Designing a minibinder against an archaeal lysine--tRNA ligase

The site on this lysine--tRNA ligase from a Candidatus Bathyarchaeota archaeon mixes hydrophobic side chains with acidic and basic ones, spread over helices and loops. The problem for a binder, here a helical protein of 92 residues, is to cover nonpolar surface without stranding charged groups away from both water and a partner.

Target sequence, possibly a single domain of the enzyme: MDRAEYYIENYAPENMKIKIVDKVPVEVISSISMSEREFLKTLAEKIEIRKPTPKEFEAEIVENARRMGIDIKRAFQILYKVILGRDSGPRLAPFILSLNEEFIVKRLKLLE

Starting binder: MPTFEDVKILIEYAKRADEAGDSYPTADLLDQILDVTEEIEKSLSEEEIEDFQAKVVKELKALYEEAHLVLKAYIEEKSEKYPFLKKILENQ

All structures and outcomes here are model predictions, and none has been checked by experiment. Mutations are always in the binder, and each design is built on and compared with the best so far, the incumbent.

Design 1. The mutations are p.Val36Ala in helix 2 and p.Glu65Ala in helix 3. The starting binder has no reliable docking position, so neither old residue has known partners. Under this pair, predicted affinity does not move appreciably. The binder still cannot be placed, and the starting sequence remains the incumbent.

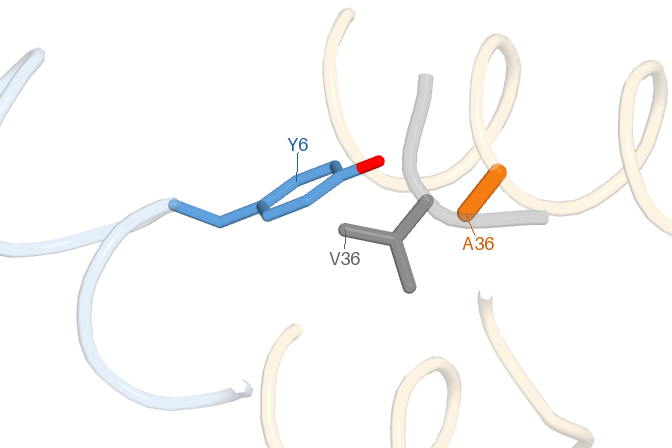
The p.Val36Ala site near the target's Tyr6, with the old side chain gray, the new one orange and target residues blue. Here and below, any dashes link polar atoms that lie close in one sampled model; the discussion ignores those that don't recur across predictions.

Design 2. Next come p.Ala27Ile in helix 2 and p.Phe52Leu in helix 3, again with no dependable contacts beforehand. What they produce is far tighter predicted binding, and both carry forward in a new incumbent. The binder now docks, with Ile27 against the target's Lys73 and Phe76, while Leu52 makes no lasting contact. Isoleucine plausibly fills space between the aromatic ring and the lysine's hydrocarbon stem, though this design cannot separate the two mutations.

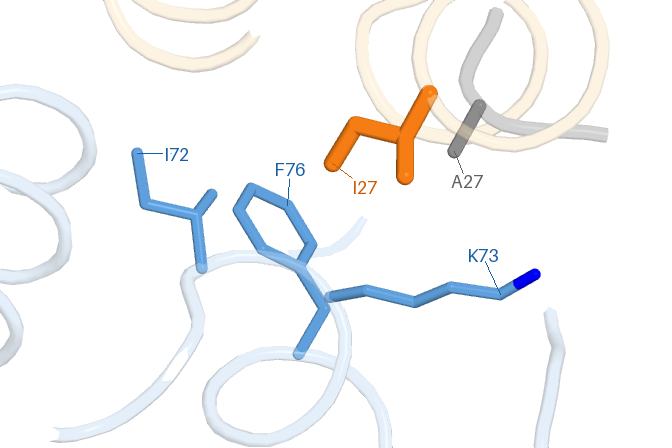
The p.Ala27Ile mutation with the target's Ile72, Lys73 and Phe76.

Design 3. In helix 4, p.Ala73Asp replaces an alanine whose backbone hydrogen-bonds to the target's Arg66. When it is introduced, the modelled complex is much weaker, and the mutation is dropped. No credible docking survives. An acid near arginine looks attractive on paper, but a close backbone approach probably leaves little room for a larger, water-loving side chain.

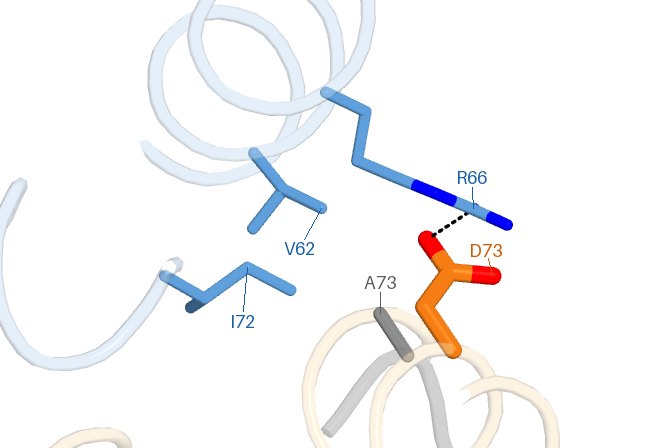
The p.Ala73Asp mutation with the target's Val62, Arg66 and Ile72.

Design 4. Here p.Ile9Ser changes a helix 1 residue with no regular partner, and p.Glu76Ile removes a helix 4 salt bridge to the target's Arg66. With both, the binder likely ranks alongside the incumbent, which stays. Ser9 grazes the target's Ala4, Ile76 grazes Arg66, and binder Ala73 loses its backbone hydrogen bond. Binder Glu80 takes over the pairing with Arg66, which may compensate, while binder Tyr24 and Val70 gain contact with the target's Lys73 and Val62, respectively.

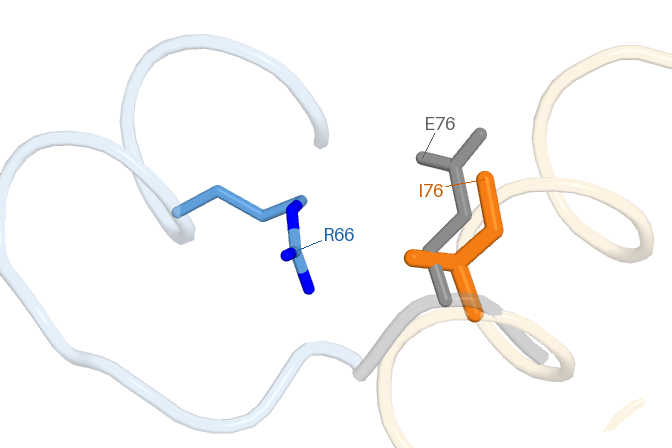
The p.Glu76Ile mutation with the target's Arg66.

Design 5. This combines p.Ala17Asp, at a helix 1 position without steady contacts, and p.Leu69Asn, where a helix 4 leucine rests on the target's Ala59. When these are applied, predicted binding weakens sharply, and neither is kept. Asn69 hydrogen-bonds to the backbone of the target's Glu58, and the target's Tyr7 meets binder Leu29 and, lightly, Asp17. A hydrogen bond may be poor payment for lost hydrophobic burial, but Asp17 could share the blame.

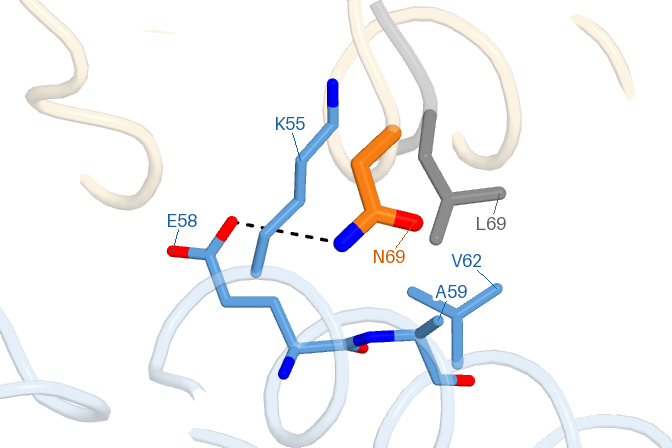
The p.Leu69Asn mutation with the target's Lys55, Glu58, Ala59 and Val62.

Design 6. The mutation p.Glu76Lys reverses the charge that pairs with the target's Arg66. Under it, predicted affinity stays about level, and the incumbent stands. Lys76 finds no stable partner. Binder Asp22 lets go of the target's Arg91, and binder Tyr24 loses its hydrogen bond to the target's Asp87 backbone. In exchange, binder Tyr24 and Asp28 settle against the target's Lys73, and Ile27 against its Ile72. The Glu76 salt bridge appears dispensable, perhaps because water competes for it.

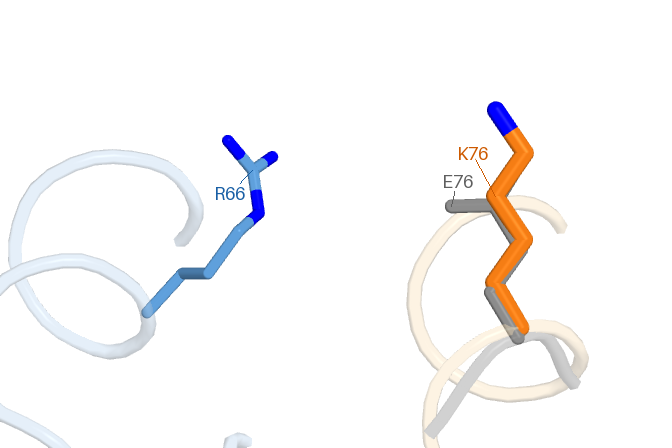
The p.Glu76Lys mutation with the target's Arg66.

Design 7. In helix 2, p.Asp28Glu lengthens an acid that forms a salt bridge with the target's Lys73. What it produces is tighter predicted binding, making this the new incumbent. Yet Glu28 has no persistent target contact, so the interface does not explain the gain. Glutamate generally suits a helix better than aspartate does, and might steady the segment carrying Ile27.

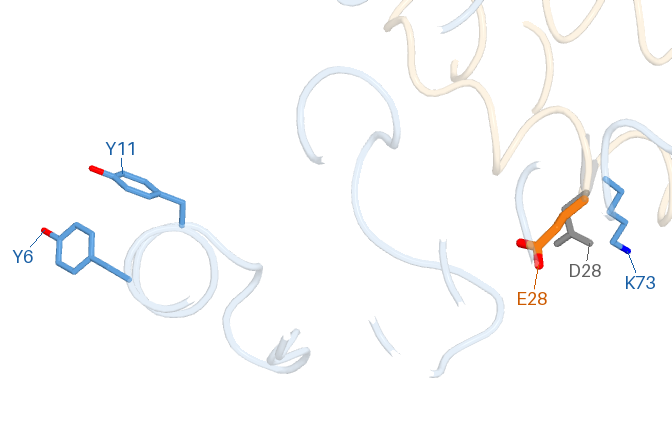
The p.Asp28Glu mutation with the target's Tyr6, Tyr11 and Lys73.

Design 8. The pair is p.Ser23Leu and p.Glu77Asp. Ser23, in helix 2, hydrogen-bonds to the target's Glu58. Glu77, in helix 4, lies against the target's Ile72 and like-charged Asp71, and hydrogen-bonds to the Ile72 backbone. When the pair is introduced, the modelled complex is far weaker, so it is discarded. Leu23 leans on the target's Glu58 and Phe76, while Asp77 turns to its Arg66. Binder Tyr24 gains the target's Lys73 but loses the Asp87 backbone, and binder Asp22 and Leu69 lose their packing with the target's Arg91 and Val62. Either mutation could be disturbing the fit, since each gives up a hydrogen bond.

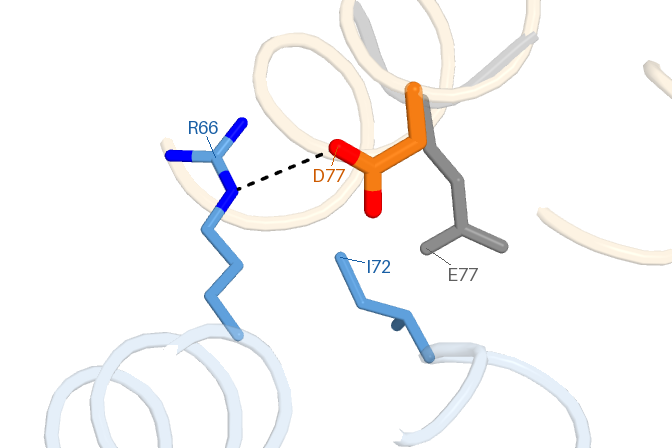
The p.Glu77Asp mutation with the target's Arg66 and Ile72, the old binder overlaid on the new pose.

Design 9. On its own, p.Glu77Tyr removes the charge beside the target's Asp71, replacing the glutamate that also grips its Ile72. With this mutation, the binder likely ranks below the incumbent, which is retained. Tyr77 touches only Asp71, and binder Ala73 loses its hydrogen bond to the target's Arg66. Glutamate's hold on the Ile72 side chain and backbone seems to outweigh any repulsion.

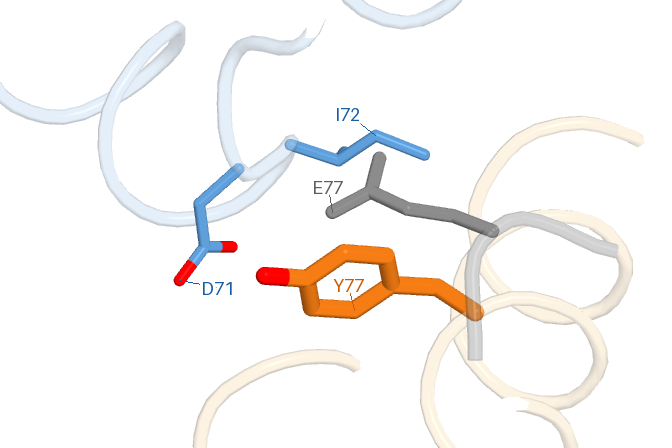
The p.Glu77Tyr mutation with the target's Asp71 and Ile72.

Design 10. Further along helix 4, p.Lys81Gly removes a side chain with no consistent target contact. When it is applied, binding should persist essentially unchanged, and the incumbent stays. Gly81 makes no contact either, as expected of a position outside the interface.

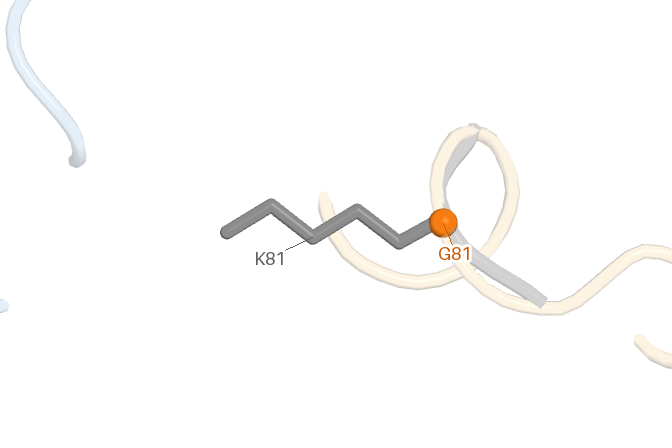
The p.Lys81Gly mutation, the old binder overlaid on the new pose, with no target residue near enough to draw.

Design 11. In helix 1, p.Ala20Ser changes a residue whose backbone hydrogen-bonds to the target's Arg91, while p.Glu77Leu replaces the glutamate at the target's Asp71 and Ile72. Under these mutations, predicted affinity moves downward, and both are dropped. Ser20 keeps the backbone bond, but Leu77 contacts only Asp71, and binder Tyr74 also comes off Ile72. Although Ser20 is not cleared, the resemblance to design 9 suggests that losing Ile72 is the trouble.

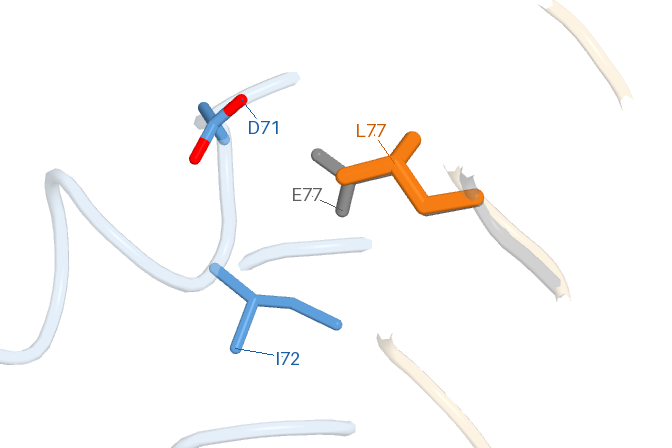
The p.Glu77Leu mutation with the target's Asp71 and Ile72, the old binder overlaid on the new pose.

Design 12. In helix 4, p.Tyr74His shrinks a ring that rests on the target's Ile72 and Lys73. What it produces is practically unaltered predicted binding, so the incumbent holds. His74 has no steady partner and binder Ala73 loses its bond to the target's Arg66, but binder Ile27 now reaches Ile72, possibly making up the difference.

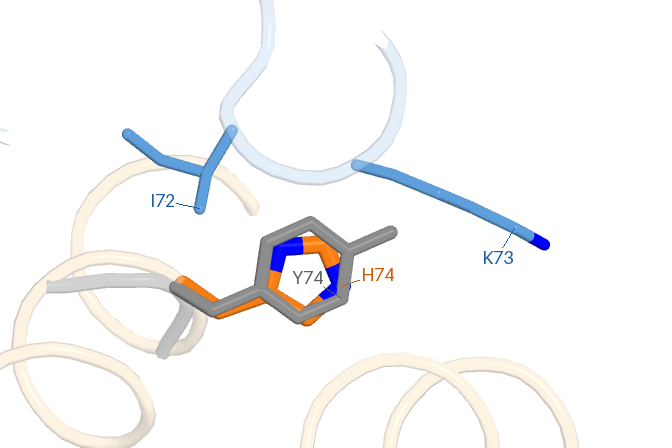
The p.Tyr74His mutation with the target's Ile72 and Lys73.

Design 13. The neighboring mutations p.Ala73Ile and p.Tyr74Ile replace the alanine bonded to the target's Arg66 and the tyrosine against its Ile72 and Lys73. When they are introduced, the predicted complex is much weaker, and neither is kept. The binder can no longer be placed reliably. Since position 74 tolerates histidine and position 73 rejects aspartate, crowding at 73 is the likelier cause, though unproven.

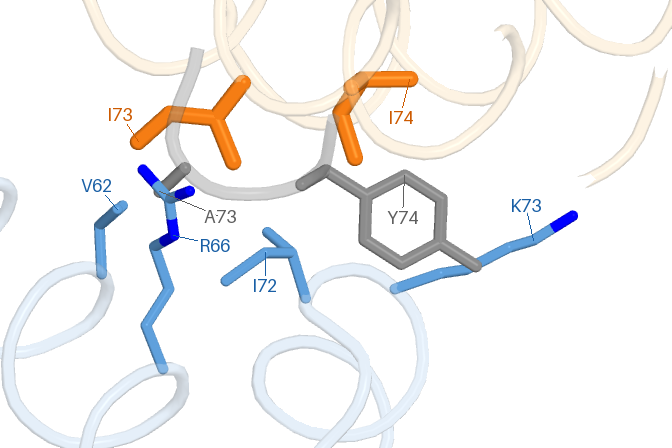
The p.Ala73Ile and p.Tyr74Ile mutations with the target's Val62, Arg66, Ile72 and Lys73.

Design 14. Here p.Gly21Lys changes a loop residue that skims the target's Arg91, and p.Tyr24Pro changes helix 2. Tyr24 nestles among the target's Phe76, Gln77, Tyr80 and Ser88, hydrogen-bonding to Gln77 and the Asp87 backbone. With both, the binder likely ranks far below the incumbent, and they are discarded. Pro24 retains only Tyr80, and Lys21 brushes the target's Glu58 and Arg91. Binder Glu28 gains a salt bridge to the target's Lys73, while binder Tyr74 leaves its Ile72. Losing the tyrosine's network is a plausible cause, but replacing glycine could also strain the loop.

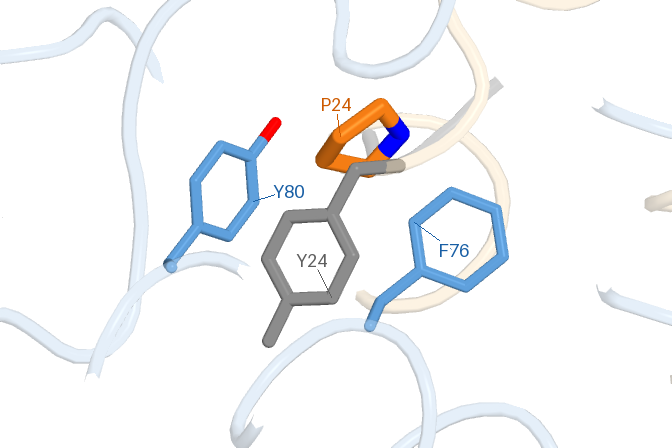
The p.Tyr24Pro mutation with the target's Phe76 and Tyr80, the old binder overlaid on the new pose.

Design 15. The mutation p.Tyr24Phe deletes that tyrosine's hydroxyl, and p.Ile27Lys puts a charge where isoleucine meets the target's Lys73 and Phe76. When these are applied, predicted binding weakens greatly, and the incumbent stays. No trustworthy docking remains. Lost hydrogen bonding, or lysine facing lysine at a nonpolar contact, could each be responsible.

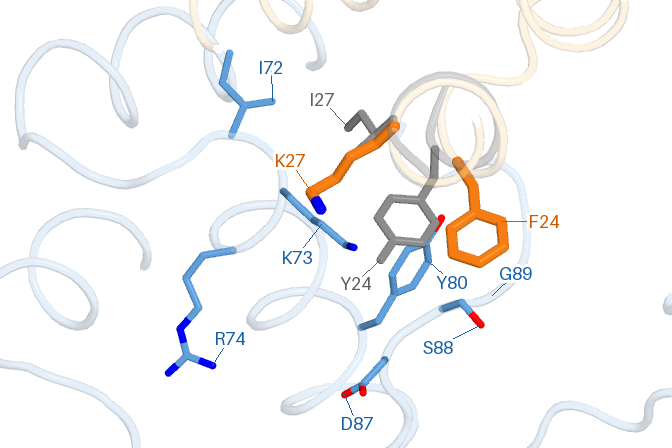
The p.Tyr24Phe and p.Ile27Lys variant overlaid on the earlier pose, with target residues including Lys73, Tyr80, Asp87 and Ser88.

Design 16. Salt bridges are at stake in both p.Asp31Ala (helix 2, paired with the target's Lys73) and p.Glu76Leu (paired with its Arg66). Under these mutations, predicted affinity moves steeply downward, so neither survives. The new side chains only graze those partners. Binder Leu69 and Ala73 lose the target's Val62 and Arg66, respectively, although binder Lys78 pairs with its Asp71. Position 76 tolerates other replacements, so suspicion falls on losing Asp31, or on losing both bridges together.

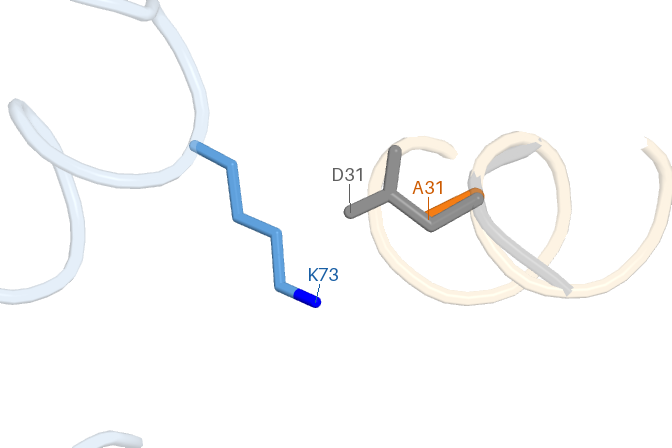
The p.Asp31Ala mutation with the target's Lys73, the old binder overlaid on the new pose.

Design 17. This pairs p.Ile27Asp, at the contact with the target's Lys73 and Phe76, with p.Ala73Gln, at the backbone bond to its Arg66. What they produce is far weaker predicted binding, and both are dropped. The docking position becomes uncertain. Aspartate could in principle pair with lysine but is a poor cover for phenylalanine, and glutamine may crowd position 73. Either might suffice.

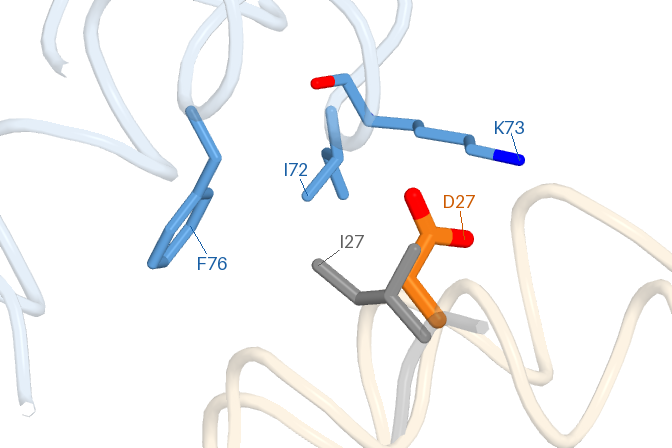
The p.Ile27Asp mutation overlaid on the earlier pose, with the target's Ile72, Lys73 and Phe76.

Design 18. Alone, p.Ile27Ala restores the starting residue where isoleucine touches the target's Lys73 and Phe76. When it is introduced, the modelled complex is far weaker, and the incumbent is kept. Reliable docking disappears even with binder Leu52 and Glu28 present. This isolates Ile27 as necessary in this background, probably for its hydrophobic bulk, and supports crediting it in design 2.

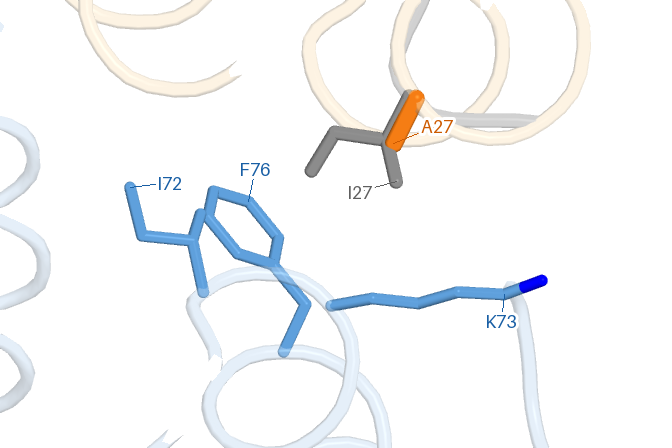
The p.Ile27Ala mutation overlaid on the earlier pose, with the target's Ile72, Lys73 and Phe76.

The best overall is design 7, carrying p.Ala27Ile, p.Asp28Glu and p.Phe52Leu. It is predicted to bind far better than the starting sequence, through a confidently modelled interface.

Final binder: MPTFEDVKILIEYAKRADEAGDSYPTIELLDQILDVTEEIEKSLSEEEIEDLQAKVVKELKALYEEAHLVLKAYIEEKSEKYPFLKKILENQ

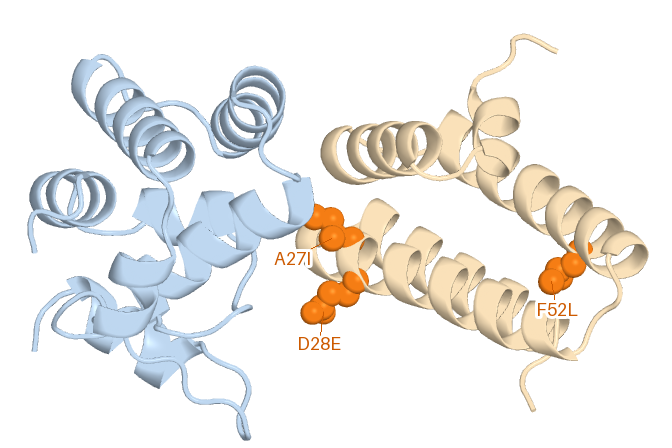
The final complex, with the target pale blue, the binder pale orange and side chains that differ from the start as orange spheres.

The predictions favor a binder that grips this site with helices 2 and 4. The clearest requirements are hydrophobic isoleucine at binder position 27, against the target's Lys73 and Phe76, and small alanine at binder position 73, near its Arg66. Glutamate is favored at binder position 77, where it reaches the target's Ile72 backbone, and over aspartate at 28, perhaps for helix stability.

Evidence from paired mutations, which is less certain, favors keeping binder Tyr24 for its ring and hydroxyl, Ser23 for hydrogen bonding to the target's Glu58, Asp31 as the acid for its Lys73, and nonpolar Leu69 against its Ala59 and Val62. Binder positions 74, 76 and 81 accept at least some substitutions. The models argue against shrinking or charging position 27, enlarging position 73, or trading away Glu77 merely because another acid sits nearby.